Client: An arginine stands out from a helix of my target, a DinB-like domain-containing protein from a Nitrospirota bacterium, beside a patch of small and hydrophobic residues.

The target sequence is: MEKFPGYKRLFRFDAGCKLKTLEFMRSSPSLDPDAINIFAHILSAENMWLSRLELGVKAPPPKLWQGRTLDQCADEMESVIGHWTRYLGGLSEEDYSKQVSFINLKGIQVDRPVYDLLTQVLNHSTYHRGQIATLVGKREVDAPPTDYIFFPPD

My starting minibinder is: SDSSDLLSWFAALKNDETHIIFTLDRHLRKGDKEGLKKAIKKYEKILKKRMSPENYQNLVSYFEEKINQ

The predicted pose of the binder on its target:
Amino acid sequence: MEKFPGYKRLFRFDAGCKLKTLEFMRSSPSLDPDAINIFAHILSAENMWLSRLELGVKAPPPKLWQGRTLDQCADEMESVIGHWTRYLGGLSEEDYSKQVSFINLKGIQVDRPVYDLLTQVLNHSTYHRGQIATLVGKREVDAPPTDYIFFPPD
Amino acid sequence: SDSSDLLSWFAALKNDETHIIFTLDRHLRKGDKEGLKKAIKKYEKILKKRMSPENYQNLVSYFEEKINQ
Repeated sequence: MEKFPGYKRLFRFDAGCKLKTLEFMRSSPSLDPDAINIFAHILSAENMWLSRLELGVKAPPPKLWQGRTLDQCADEMESVIGHWTRYLGGLSEEDYSKQVSFINLKGIQVDRPVYDLLTQVLNHSTYHRGQIATLVGKREVDAPPTDYIFFPPD
Repeated sequence: SDSSDLLSWFAALKNDETHIIFTLDRHLRKGDKEGLKKAIKKYEKILKKRMSPENYQNLVSYFEEKINQ
């Protein structure tokens, strides 16, 4: 039995939630551009964390708040999720507990286990999707449900 | 079909199969009706293997209805 069996499933749930959030934004009248900017930020942050996982201290500095169109977000989401799927598919059970060294946004080297970076990605995505749901939902459209407990079991 | 069905599709697929949904969405976004039909046909076997008949039909109906709006 895997020690960390939930991460691949959680990333699959997160992928579905991202597409669901994107569809919510696409279908909404008078879409607040801040919602698009926050969605783009989720993608940029996920690229940053993947770069840190793969390159460690050699990961380039991220650009976390670059503007995007909704169509650019859709294309980048597909690319980001594809890259994460390949990375996760290459992990062995022992890899989740291994230390990763990276340079944080203050220029300081930090060492954390792989599973902390994975948890950060998922929590950060969930946090910002909540902000998007609030911005878009208050404009006369109910936000779609993305509660993990309703994600059908394997 | 509404967006609540999207999560059931991701739950049914293997991690390395979720690209199928993004491929269908890309054809939808671009208004590519022929590309969408070809992609649904291309992935028909795997989708039917992973999904109940109802879940599969909901997926097909969702994309076909959306692209004709």

Consultant: That is target Arg12. All structures and outcomes here are predictions, with no experiment behind them. Each variant is compared with the best design so far, the reference.

Client: What does the binder swap Lys37Ile do? The lysine, in helix 3, has no lasting contact with the target.

Consultant: The variant scores about level with the reference and is set aside. Isoleucine also stays out of the interface, which probably explains it.

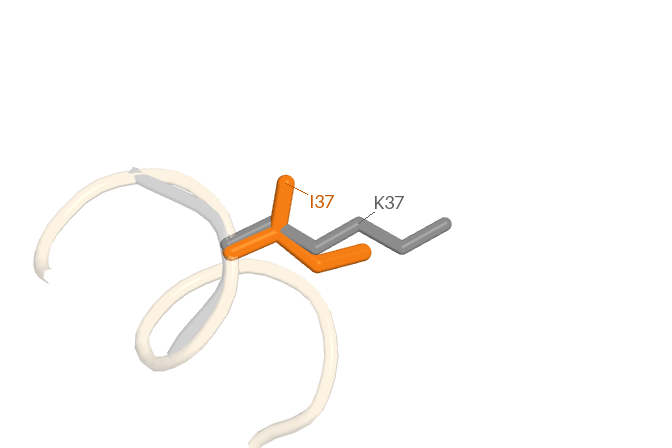
Lys37Ile, with the old side chain gray and the new one orange; target residues, blue in close-ups, are too distant to appear. Each close-up shows one of several predicted models, with close polar atoms joined by dashes; the discussion ignores those that don't recur across predictions.

Client: And Leu13Phe? This loop leucine has a backbone hydrogen bond with target Arg12.

Consultant: The modelled interface deteriorates. Phenylalanine only grazes Arg12, and the bond is gone. The ring may shift the loop, which is how a side chain can disturb a backbone contact.

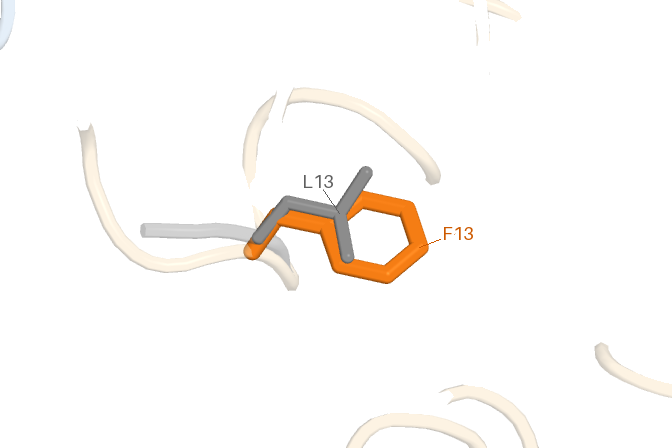
Leu13Phe, with no target residue near enough to draw.

Client: What about Arg26Gly in helix 2, where the binder's arginine forms a salt bridge with target Glu78?

Consultant: It is computed to be unfavorable. Glycine makes no stable contact. The missing bridge is the likely cost, and glycine may also loosen the helix.

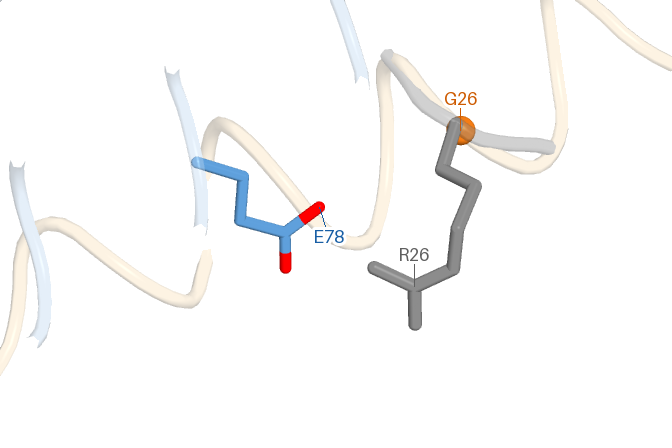
Arg26Gly beside target Glu78.

Client: Binder Phe22 lies against target Ala15, Leu19, Met77, Glu78 and Ile81. How does Phe22Asn fare?

Consultant: It scores below the reference. Asparagine retains only Glu78, which binder Arg26 now also leans on. A small polar amide seems poor cover for this mostly hydrophobic patch.

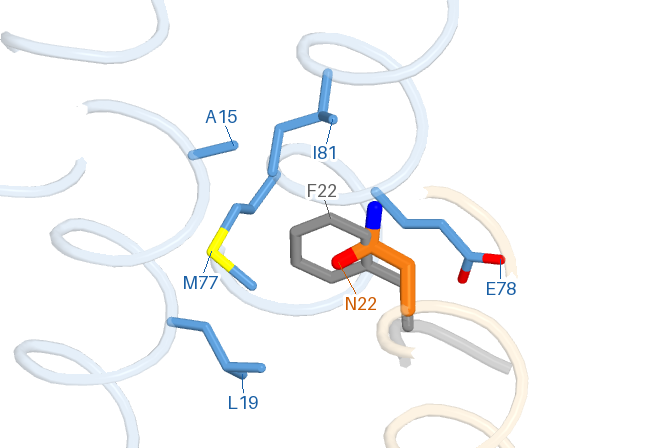
Phe22Asn among target Ala15, Leu19, Met77, Glu78 and Ile81.

Client: Take Asp2Ser, Asn15Leu and Asp25Tyr together. Binder Asp2 has no regular partner, and Asn15 hydrogen-bonds to target Arg12 and the Lys8 backbone. Binder Asp25 touches target Leu19 and pairs with target Arg26, but sits near the negative Glu23.

Consultant: The modelled interface improves, and this variant becomes the reference. Binder Ser2 stays free, Leu15 rests on target Lys8, Arg12, Thr85 and Leu88, and Tyr25 on target Leu19 and Glu23. Binder Ala11 gains a backbone hydrogen bond with target Arg12. Added packing and relief of charge repulsion could both help, but this variant cannot apportion the credit.

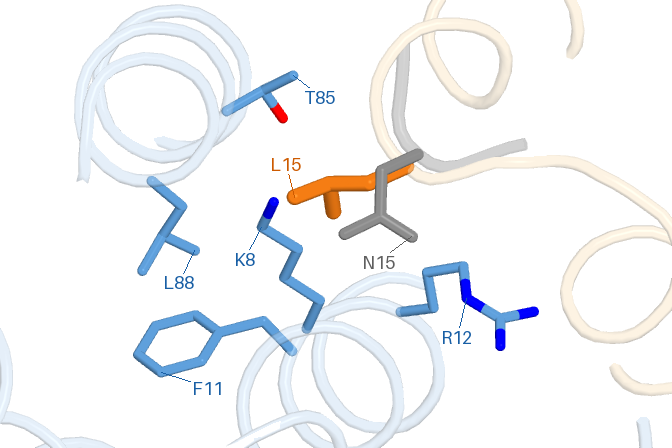
Asn15Leu with target Lys8, Phe11, Arg12, Thr85 and Leu88.

Client: What does Leu13Arg do to the loop, given the leucine's backbone bond with target Arg12?

Consultant: That variant scores far below the reference. The new arginine just brushes Arg12, and binder Phe22 loses target Ala15. As with phenylalanine, the lost bond is a likely cause, perhaps compounded here by neighboring positive charges.

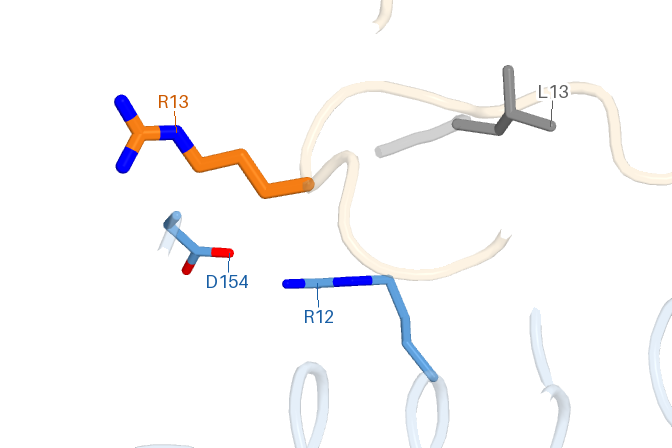
Leu13Arg near target Arg12 and Asp154, with the old binder laid onto the new pose.

Client: How about Leu7Phe, Asp16Leu and Arg26Tyr? Binder Leu7, in helix 1, meets target Gly16, Cys17 and Lys20. Binder Asp16 skims target Thr85, and binder Arg26 bridges to target Glu78.

Consultant: The modelled interface deteriorates sharply. Binder Phe7 adds target Phe13, Thr146, Phe150 and Phe151, while Leu16 remains marginal and Tyr26 hardly reaches target Glu78. Losing that salt bridge again is a plausible cause, though the swaps are not separated. Extra contacts alone do not guarantee a gain.

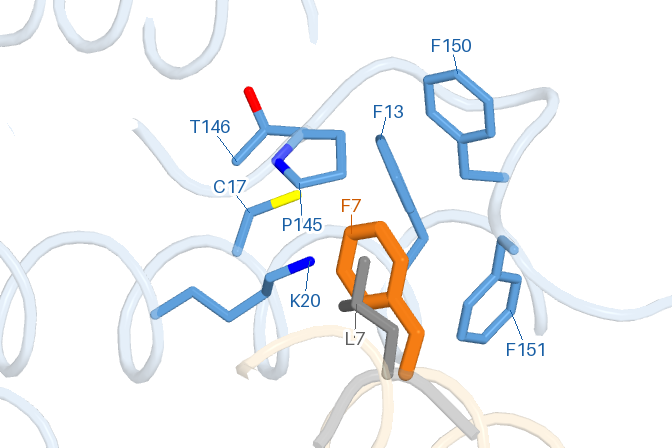
Leu7Phe amid target Phe13, Cys17, Lys20, Thr146, Phe150 and Phe151.

Client: Consider Ala11Glu, Lys14Leu and Phe22Leu. Besides its backbone bond, binder Ala11 touches target Phe151 and Pro152. Binder Lys14 grazes target Arg12, and Phe22 covers the hydrophobic patch.

Consultant: The combination is computed to be unfavorable. Binder Glu11 keeps alanine's contacts and pairs with target Arg9, but approaches the negative Asp154. Binder Leu14 has no steady partner, and Leu22 holds only target Glu78 and Ile81. Repulsion or thinner coverage could be responsible.

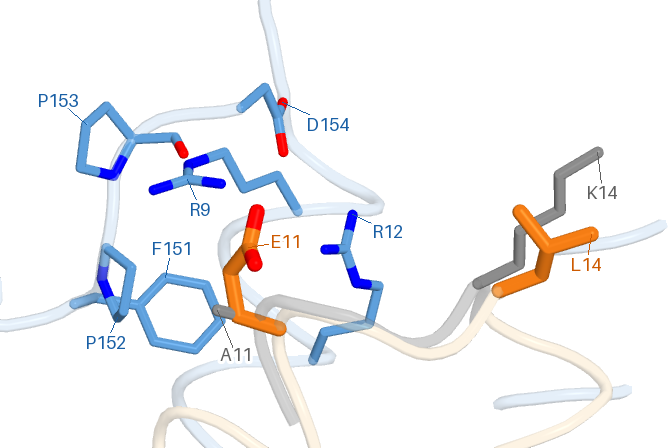
Ala11Glu and Lys14Leu with target Arg9, Arg12, Phe151, Pro152 and Asp154.

Client: What if Leu15Asn restores the original residue? The leucine contacts target Lys8, Arg12, Thr85 and Leu88.

Consultant: The outcome is about even, so leucine stays. Asparagine touches Lys8 and hydrogen-bonds to Arg12, apparently a fair trade for the lost packing. This points indirectly to Asp25Tyr as the source of the earlier gain.

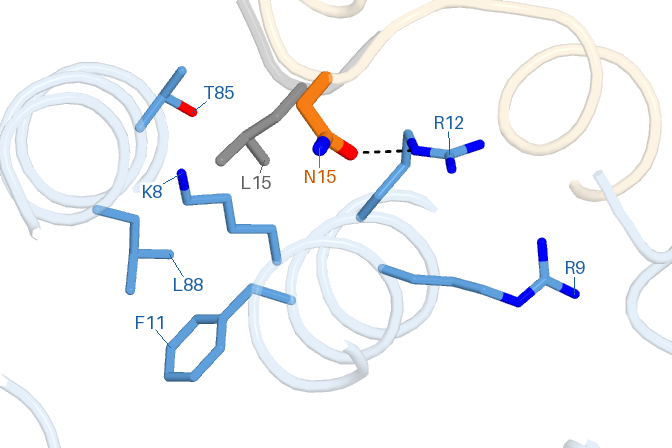
Leu15Asn facing target Lys8, Arg12, Thr85 and Leu88.

Client: And Leu15Tyr, starting from those same leucine contacts?

Consultant: It scores alongside the reference, which is kept. Tyrosine lies against target Lys8, Arg12 and Thr85, but loses Leu88. The position seems to accept quite different side chains.

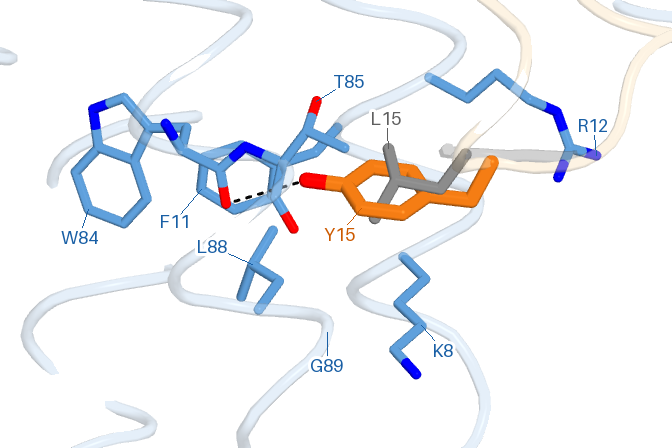
Leu15Tyr near target Lys8, Arg12, Trp84, Thr85 and Leu88.

Client: Suppose Leu15Asn comes with Thr18Ile and Phe22Leu. Binder Thr18 only skims target Arg12 and Thr85, while binder Leu15 and Phe22 sit as before.

Consultant: The modelled interface holds roughly steady, and none of these swaps is kept. Binder Asn15 again bonds to target Arg12, Ile18 presses on target Arg12 and Ile81, and Leu22 reaches only target Glu78 and Ile81. Binder Ala11 loses its backbone bond. Gains and losses may be cancelling.

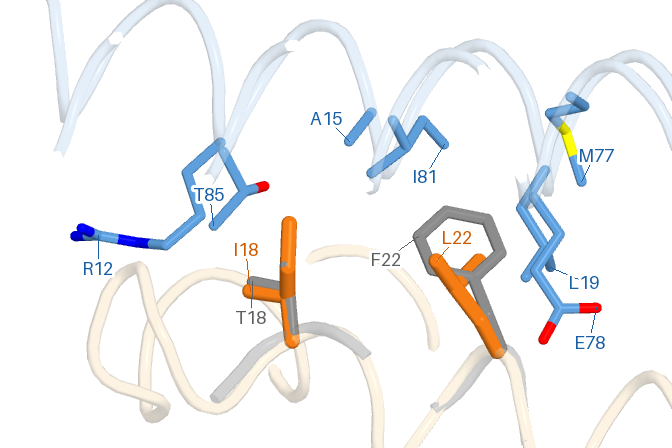
Phe22Leu and Thr18Ile with target Arg12, Ala15, Leu19, Met77, Glu78 and Ile81.

Client: What of Arg29Met? This helix 2 arginine pairs with target Asp75 and touches target Ala74 and Arg26, despite the latter's like charge.

Consultant: It scores below the reference. Methionine keeps only target Arg26. The salt bridge and Ala74 contact appear to be worth more than removing the repulsion.

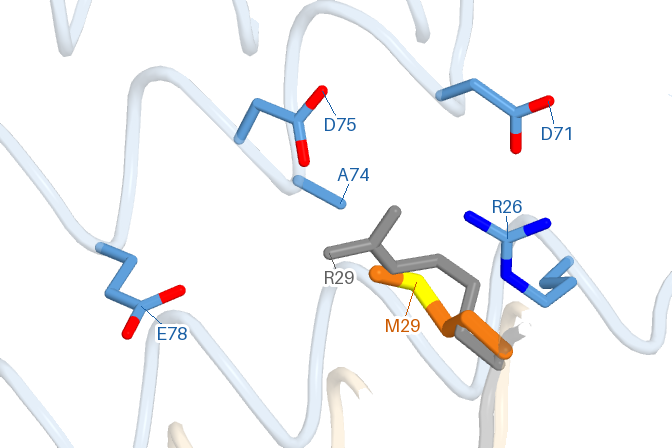
Arg29Met by target Arg26, Asp71, Ala74, Asp75 and Glu78.

Client: How does Thr18Ile do alone, given threonine's faint contact with target Arg12 and Thr85?

Consultant: It is computed to be favorable and joins the reference. Isoleucine settles against Arg12. Binder Tyr25 adds target Leu22 and Met77 plus a hydrogen bond to Glu23, although binder Phe22 loses target Leu19. A larger nonpolar group probably suits the arginine's hydrocarbon stem. In hindsight, Phe22Leu may have masked this benefit.

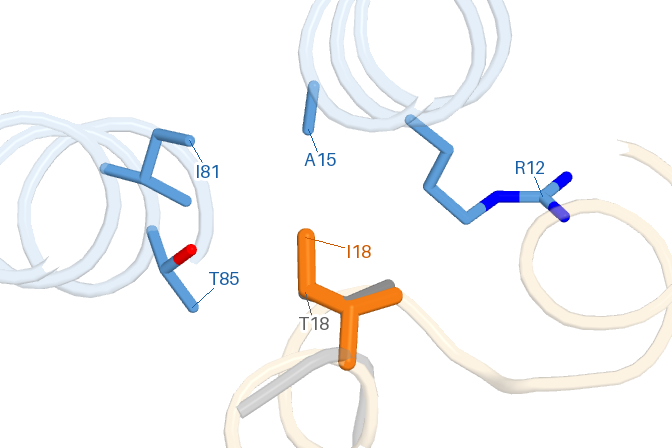
Thr18Ile with target Arg12, Ala15, Ile81 and Thr85.

Client: With that isoleucine resting on target Arg12, what does Ile18Asp do?

Consultant: The variant scores far below the reference. Aspartate forms no salt bridge with Arg12 and scarcely meets target Ala15, Ile81 and Thr85. An unpaired charge is probably costly in these largely nonpolar surroundings.

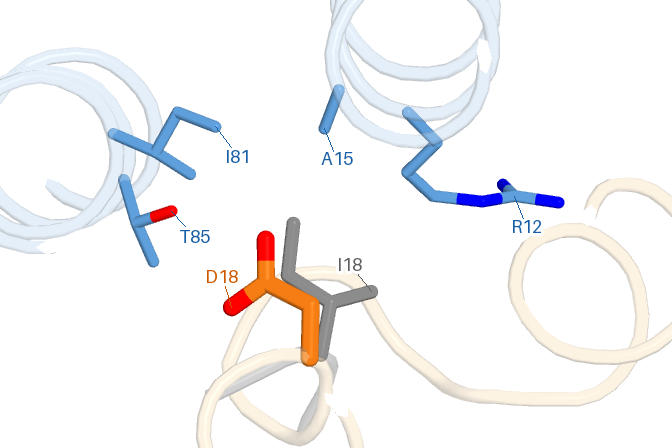
Ile18Asp with target Arg12, Ala15, Ile81 and Thr85.

Client: And Phe10Tyr in helix 1? The phenylalanine covers target Ala15, Gly16, Leu19 and Phe151, with a backbone bond to Arg12.

Consultant: The modelled interface deteriorates. Tyrosine hydrogen-bonds to the backbone of target Arg12 and Gly16 but leaves Leu19. Binder Ile18 loses target Arg12, and binder Tyr25 loses target Met77. Accommodating the hydroxyl seems to disturb the surrounding packing.

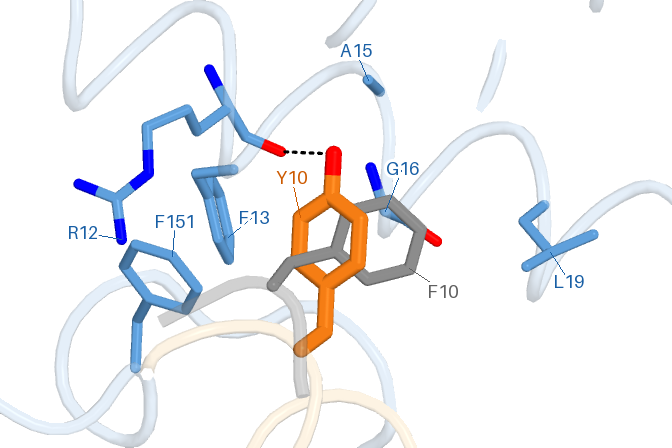
Phe10Tyr against target Arg12, Ala15, Gly16, Leu19 and Phe151.

Client: What about Phe10Trp, Tyr25Lys and Arg29Asp? Binder Phe10 sits as just described, and Tyr25 spans target Leu19, Leu22, Glu23 and Met77. Binder Arg29 now pairs with target Asp71 and Asp75.

Consultant: This is computed to be strongly unfavorable. The binder cannot be placed reliably, so there are no contacts to explain the result. Crowding by tryptophan, loss of the tyrosine ring and an aspartate facing acids are all possibilities.

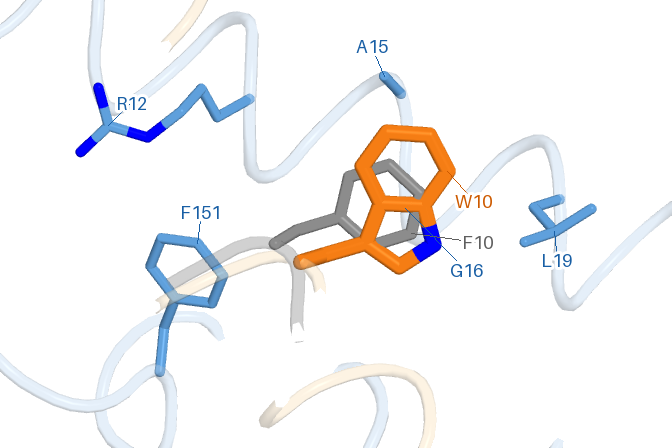
Phe10Trp with target Arg12, Ala15, Gly16, Leu19 and Phe151.

Client: Which design comes out best?

Consultant: The one carrying Asp2Ser, Asn15Leu, Thr18Ile and Asp25Tyr. It scores far above the start, and its interface is predicted with confidence.

Its sequence is: SSSSDLLSWFAALKLDEIHIIFTLYRHLRKGDKEGLKKAIKKYEKILKKRMSPENYQNLVSYFEEKINQ

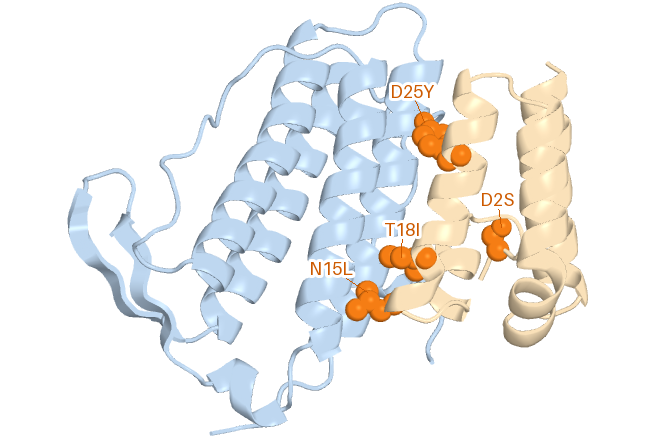
The final complex, with the target pale blue, the binder pale orange and side chains that differ from the start as orange spheres.

Client: So what does this target want from a binder?

Consultant: The predictions favor surrounding target Arg12 with backbone hydrogen bonds from binder Phe10, Ala11 and Leu13, and nonpolar packing from Ile18. They favor rings over the hydrophobic patch: phenylalanine at binder positions 10 and 22 and, less directly shown, tyrosine at 25. Binder Arg26 complements target Glu78, and binder Arg29 complements target Asp71 and Asp75. Binder position 15 accepts leucine, asparagine or tyrosine.

On the binder, they disfavor removing either of those arginines, phenylalanine or arginine at 13, aspartate at 18, a small polar residue at 22, and an added hydroxyl at 10.